Design review of a minibinder against a Bacteroidota HTH LytTR-type domain-containing protein

Target, an HTH LytTR-type domain-containing protein from a Bacteroidota bacterium: MTPQPNYFGNLAPKFNNSLRSSNFSDSRNPMGGLKNYVVLKSFKEGAVVIPYDRIVRIEAAKSYSMFYFADGQRFFSSHNLSYHTKQLDNRFFQRIHKSHIINLTQVKEVLNDKVKKVILQDGSLIEVSRRKASGFLRMFRLLSASLA

Starting binder: QQEEEEELEMMAEILQNGAAILKDLAEALENSENPEERKEIIEAIIAVIKTVIEILEEFKEEQ

Computed backbone of the complex, before any changes:
Amino acid sequence: MTPQPNYFGNLAPKFNNSLRSSNFSDSRNPMGGLKNYVVLKSFKEGAVVIPYDRIVRIEAAKSYSMFYFADGQRFFSSHNLSYHTKQLDNRFFQRIHKSHIINLTQVKEVLNDKVKKVILQDGSLIEVSRRKASGFLRMFRLLSASLA
Amino acid sequence: QQEEEEELEMMAEILQNGAAILKDLAEALENSENPEERKEIIEAIIAVIKTVIEILEEFKEEQ
């Protein structure tokens, strides 16, 4: 008999339910509009417009940041995580660890062991720091409810 | 205390996010012309409100 993550494992399928983004239920995105993208600047390419749903997680890289996209591509940012925490919409993005911001809509599973962790849609396993756990769980519940 | 301030800031953020979500849902309801879609939007509004109430009750119990 294997214990299962309980409440939080069930929330991930709700986020990924394609029926909620059908032409019937909404104009393709219940959180649609100009608020669902970020503009990132690169050393080579100038400004790049990135929809929120492409972003899985953002990892600290010394004083800089690495964006990981759903298609496996990456983007190196010259700004730190604190900058991006303020830049991104915190209804969808939460800094759950000193080294990680995650997209709550990309959470596949929440593991409630000794140390709380999340599995994201890209398969990465990210620790939730103890101080951040309560806020993360409450934000995740709130977002999940909005998509019910 | 430092921890108390952080908890209050987190609760304020949750409430602000709840309000923003409810505002967006209310606008969707106002613009909806499909009765079934309106029912779904109302159900989402109710679910968000219930969740906010639960979170607030948990926070109150921790005080």

All structures and binding outcomes here are predictions from modeled interfaces, not measurements.

Trial 1. N17->A/G18->V/E54->Y/I55->W gave a large predicted loss against the starting design, which remained the reference. In the binder's first helix, N17 had hydrogen-bonded to target N90, and G18 had grazed target L142. In the second helix, E54 had formed a salt bridge with target R141, and I55 had packed against target R138. The variant could not be placed reliably on the target. Lost polar contacts and added bulk were both plausible causes, but no replacement could be singled out.

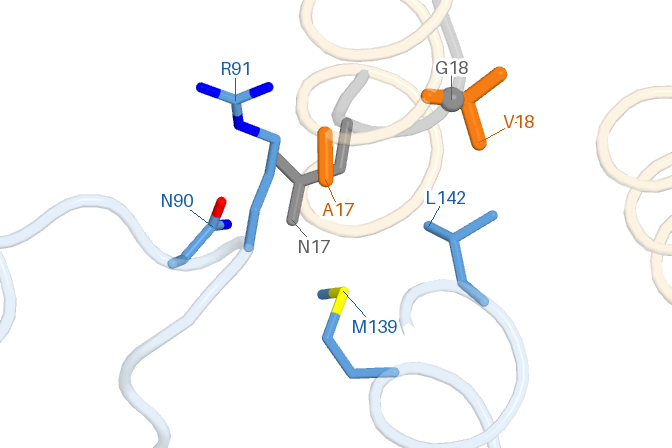
N17->A/G18->V near target N90, R91, M139 and L142, with old side chains in gray, new ones in orange and target residues in blue. The close-ups each come from a single predicted structure, whose polar contacts are dashed; the text goes by what most predictions agree on, which may be fewer bonds.

Trial 2. I55->A was predicted to be strongly deleterious, and it left the binding mode uncertain. Arginine has a hydrocarbon stretch beneath its charged tip, which offers a packing surface for a residue like isoleucine. Alanine was probably too short to cover that part of target R138.

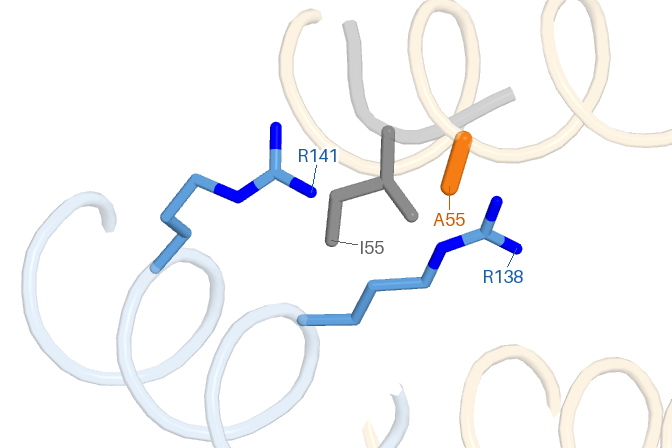
I55->A beside target R138 and R141.

Trial 3. E58->K brought a large predicted loss. This second-helix glutamate had formed salt bridges with both R138 and R141 of the target, and no dependable pose emerged with lysine. Putting a positive charge beside two arginines probably turned attraction into repulsion.

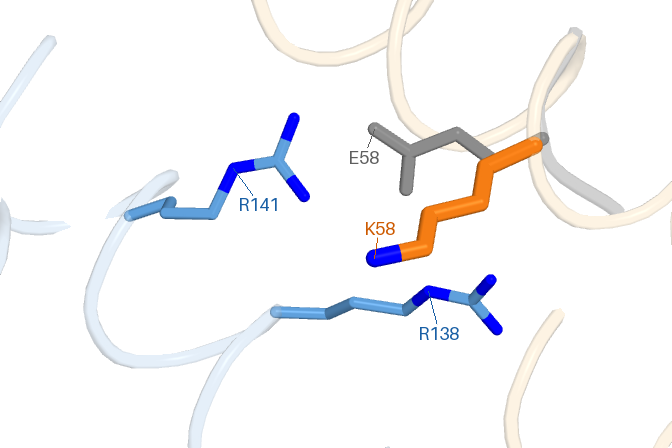
E58->K near target R138 and R141, with the variant laid onto the earlier design's pose.

Trial 4. F59->R was predicted to be very harmful. Both side chains only brushed target R138, but the neighboring binder residue E58 lost its salt bridge to that arginine. The added positive charge may have disturbed the local pairing, although this one change in contacts did not clearly account for so large an effect.

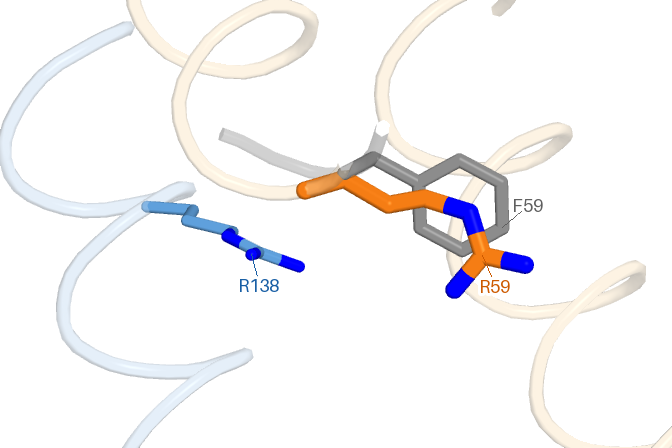
F59->R near target R138, with the old binder laid onto the new pose.

Trial 5. For E58->N the predicted loss was again large, and the complex could not be modeled with confidence. Asparagine is neutral and shorter than glutamate, so it removed the salt bridges to target R138 and R141 without adding repulsion. Taken with the lysine result, this suggested that the position needed a negative charge, and perhaps glutamate's reach as well.

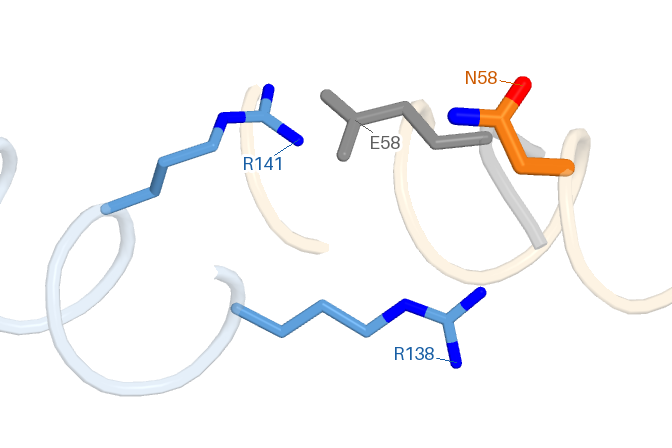
E58->N beside target R138 and R141.

Trial 6. E13->Y/A47->V/T51->V/I55->M was predicted to be highly deleterious. Binder E13 had hydrogen-bonded to target N90 and lain against M139, while A47, T51 and I55 had rested on target A145, R141 and R138, respectively. The more hydrophobic set found no reliable placement. It may have fitted these surfaces poorly, but the four effects could not be separated.

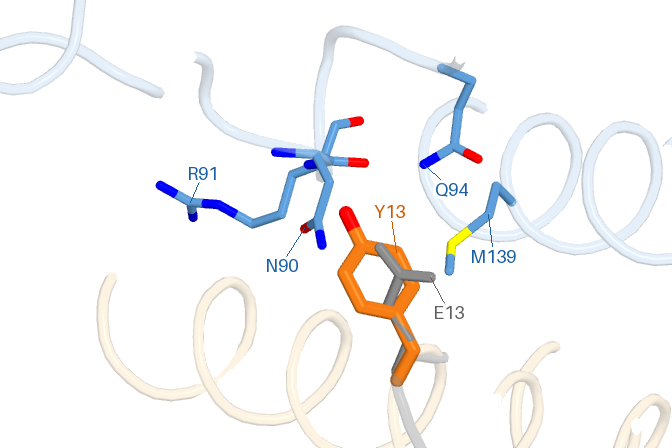
E13->Y near target N90, R91, Q94 and M139, with the variant laid onto the earlier design's pose.

Trial 7. G18->L produced a large predicted loss, with no trustworthy pose. Glycine had made only glancing contact with target L142, so leucine might have been expected to add hydrophobic packing. More likely there was no room for it, a reading that also fitted the valine included in trial 1.

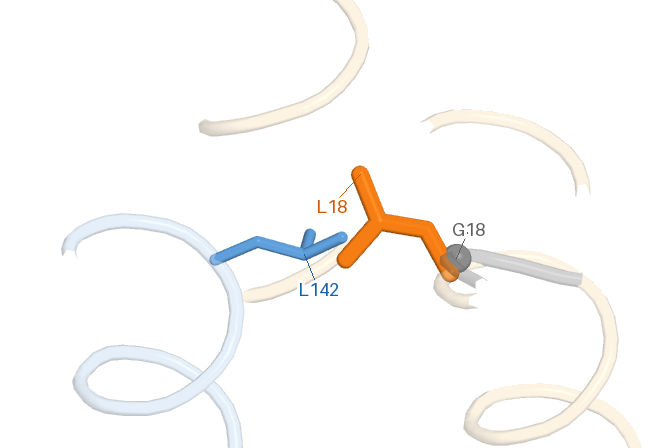
G18->L near target L142, with the variant laid onto the earlier design's pose.

Trial 8. E7->D gave a predicted gain and was carried forward as the new reference. The replacement kept the negative charge and shortened a side chain early in the first helix. Neither residue held a steady contact with the target. The binder shifted its pose, but the contacts did not explain the gain.

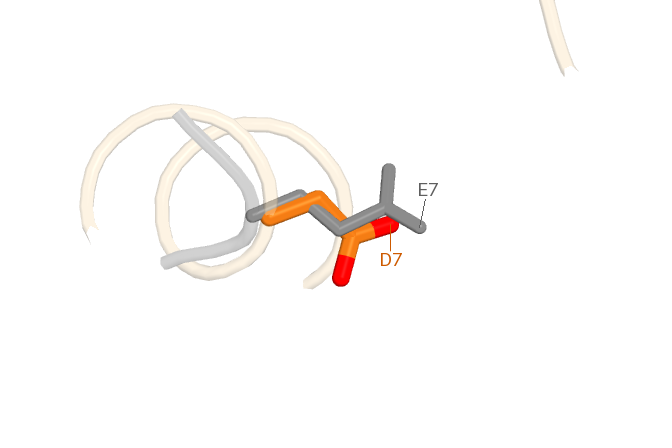
E7->D, with no target residue close enough to be drawn.

Trial 9. D24->E was predicted to be neutral, so the reference stayed as it was. The first-helix aspartate had formed salt bridges with target K35 and R91, whereas the longer glutamate kept only the one to R91. Binder N17 also lost its hydrogen bond to the backbone of target N90. Both contacts therefore seemed dispensable here, with an acid still paired to R91.

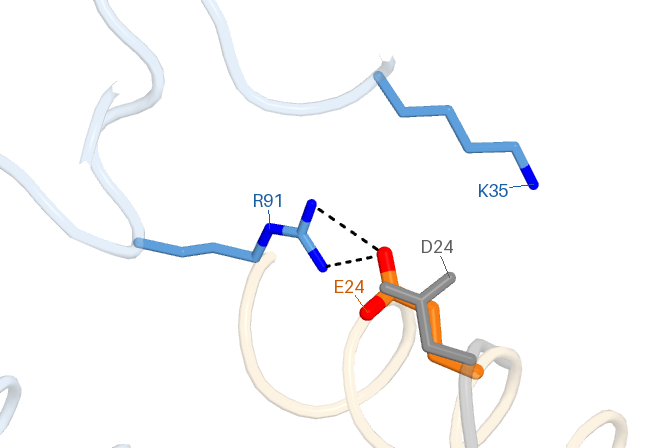
D24->E beside target K35 and R91.

Trial 10. A20->F/E37->L/E54->K/F59->Y resulted in a large predicted loss and an unresolved binding mode. Binder A20 had sat against target R91, where phenylalanine may have been too bulky, and lysine reversed the charge that had paired E54 with target R141. E37 had made no lasting target contact, and F59 had only skimmed target R138. Crowding and repulsion were reasonable suspects, though neither was tested alone.

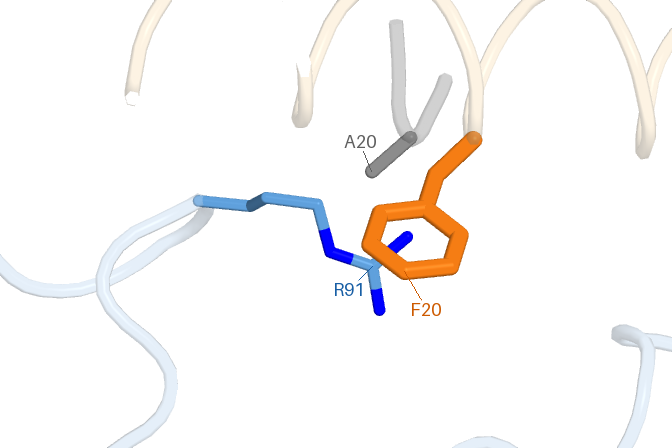
A20->F beside target R91.

Trial 11. A28->I was predicted to be harmful. Near the end of the first helix, isoleucine packed against target S27, which alanine had scarcely reached, but binder M10 lost its packing on target R138. Extra bulk at one end of the helix may have altered how the rest was seated. The added contact was not enough for the replacement to be kept.

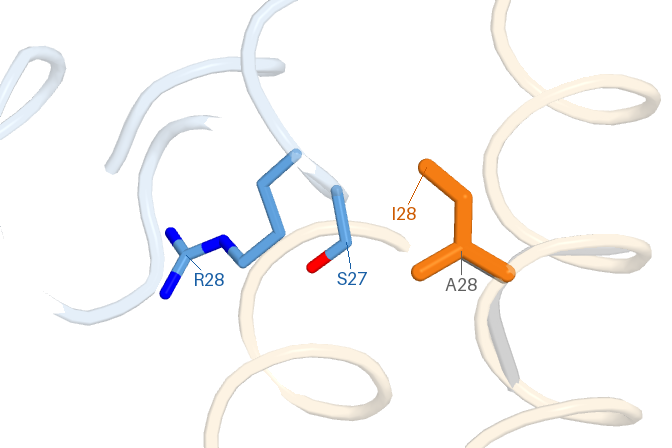
A28->I near target S27 and R28, with the old binder laid onto the new pose.

Trial 12. M10->D was predicted to be beneficial, and it joined D7 in the reference. Methionine had packed on target G135 and R138, while aspartate made no persistent target contact. Binder E13 also lost its packing on target M139, N17 its hydrogen bond to the target N90 backbone, and I21 its packing on target S146. These losses did not explain a gain. One possibility was a longer-range attraction between the new acid and the arginine-rich target helix.

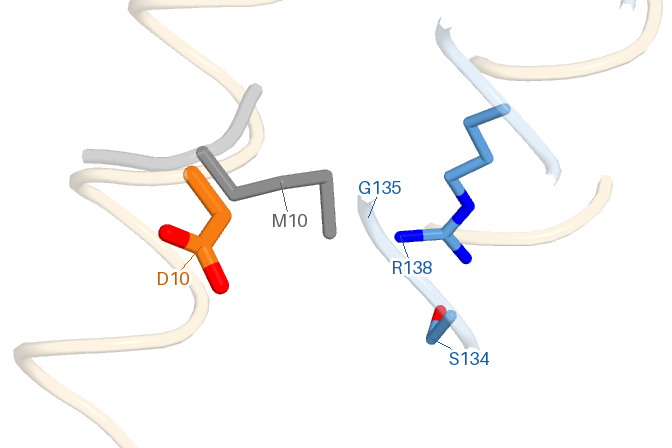
M10->D near target S134, G135 and R138.

Trial 13. I55->T led to a large predicted loss, and the variant had no well-defined position on the target. Threonine is branched like isoleucine but smaller and polar. As with alanine, it probably offered too little hydrocarbon surface to target R138.

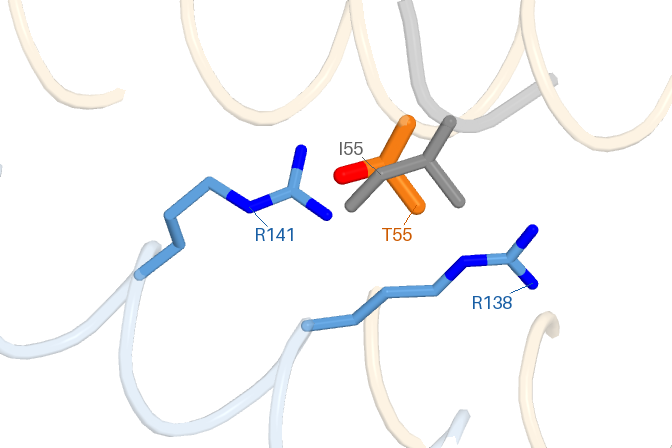
I55->T beside target R138 and R141.

Trial 14. I21->M/D24->E/L25->K/A44->S yielded a predicted gain, and all four replacements entered the reference. The longer, flexible M21 kept isoleucine's packing on target R91 and L142 and also reached L143 and S146. Binder L25 and A44 had been at the edge of contact with target S146. In their place, K25 packed on that serine and hydrogen-bonded to it, including its backbone, and S44 bonded to the backbone too. E24 kept the salt bridge to target R91 but not to K35, and packing on target A145 passed from binder V48 to T51. Since D24->E had been neutral alone in an earlier reference, the packing and hydrogen bonds around S146 were the likelier source of the gain, though no single replacement could be credited.

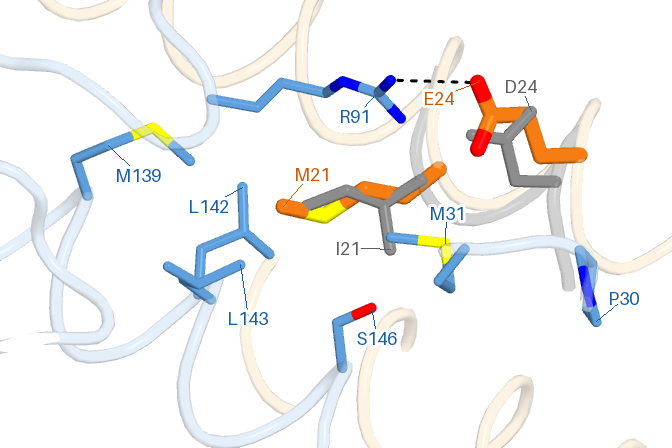
I21->M/D24->E among target P30, M31, R91, M139, L142, L143 and S146.

Trial 15. E13->K/E24->P/E54->M/I55->V was predicted to be strongly deleterious. K13 lost glutamate's hydrogen bond to target N90, P24 lost the salt bridge to target R91, and M54 lost the one to target R141, while V55 still packed on target R138. Binder K25 also gave up a hydrogen bond to target S146, and A47 its packing on target A145. Removing three acids from a face that met a basic surface probably mattered, and proline may have distorted the first helix, but their shares remained unknown.

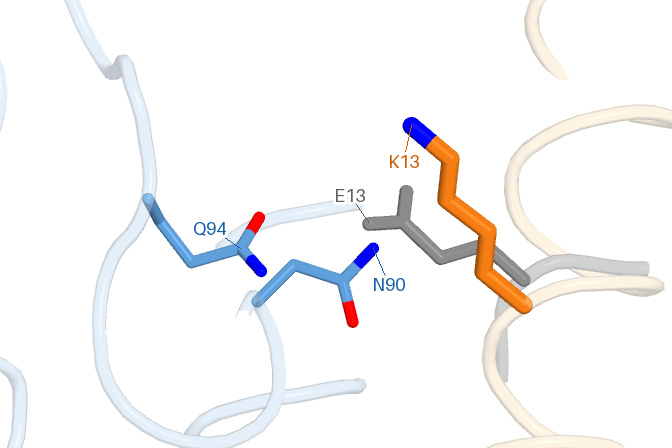
E13->K near target N90 and Q94.

Trial 16. I55->T, now made in the newer reference, was predicted to be harmful, though less so than in trial 13. Threonine still packed against target R138, but binder T51 lost its contact with target A145. The added contacts around target S146 may have held the complex in place without fully making up for the smaller, more polar side chain. Isoleucine was retained.

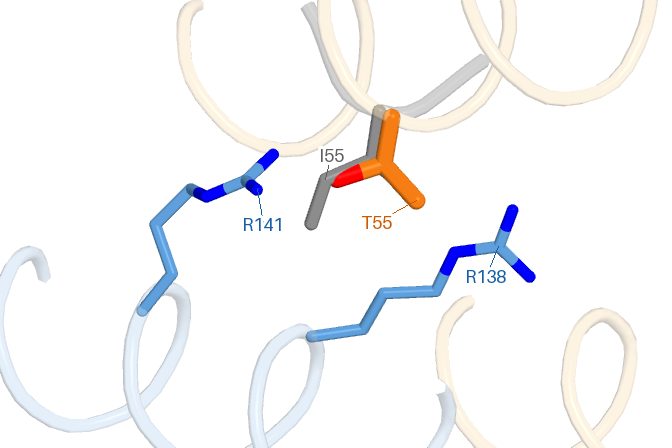
I55->T next to target R138 and R141.

The best design was the reference from trial 14, carrying E7->D/M10->D/I21->M/D24->E/L25->K/A44->S. It showed a large predicted gain over the start, and its interface was modeled with confidence.

Final binder: QQEEEEDLEDMAEILQNGAAMLKEKAEALENSENPEERKEIIESIIAVIKTVIEILEEFKEEQ

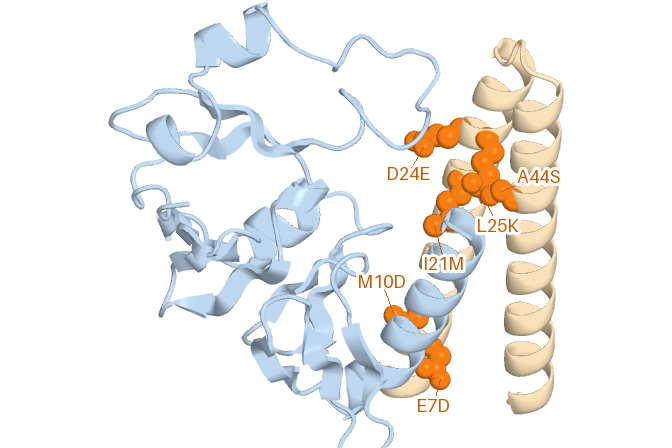
The whole final complex, with the target in pale blue, the binder in pale orange and side chains that differ from the start as orange spheres.

The predictions favored a binder that met the target's basic residues with acids. In the final model, binder E54 and E58 paired with target R141, E62 with R138, E6 with R131, E24 with R91 and E27 with K35. The best evidence was for E58, where both replacements gave large predicted losses, while position 24 accepted either aspartate or glutamate. Aspartate was also favored at binder positions 7 and 10, although neither made a steady contact.

Between these charges, the predictions favored closely fitted packing. Binder I55, I14 and M11 lay against target R138, M21 reached target L142 and L143, and A47, V48 and T51 covered the stretch from target R141 to S146. No variant that replaced I55 matched its reference. Hydrogen bonds completed the interface, from binder E13 and N17 to target N90 and from K25 and S44 to target S146, though these residues were changed only in combination. The predictions argued for avoiding positive charge at binder positions 58 and 59, a neutral residue at 58, small or polar side chains at 55, and added bulk at 18 and 28.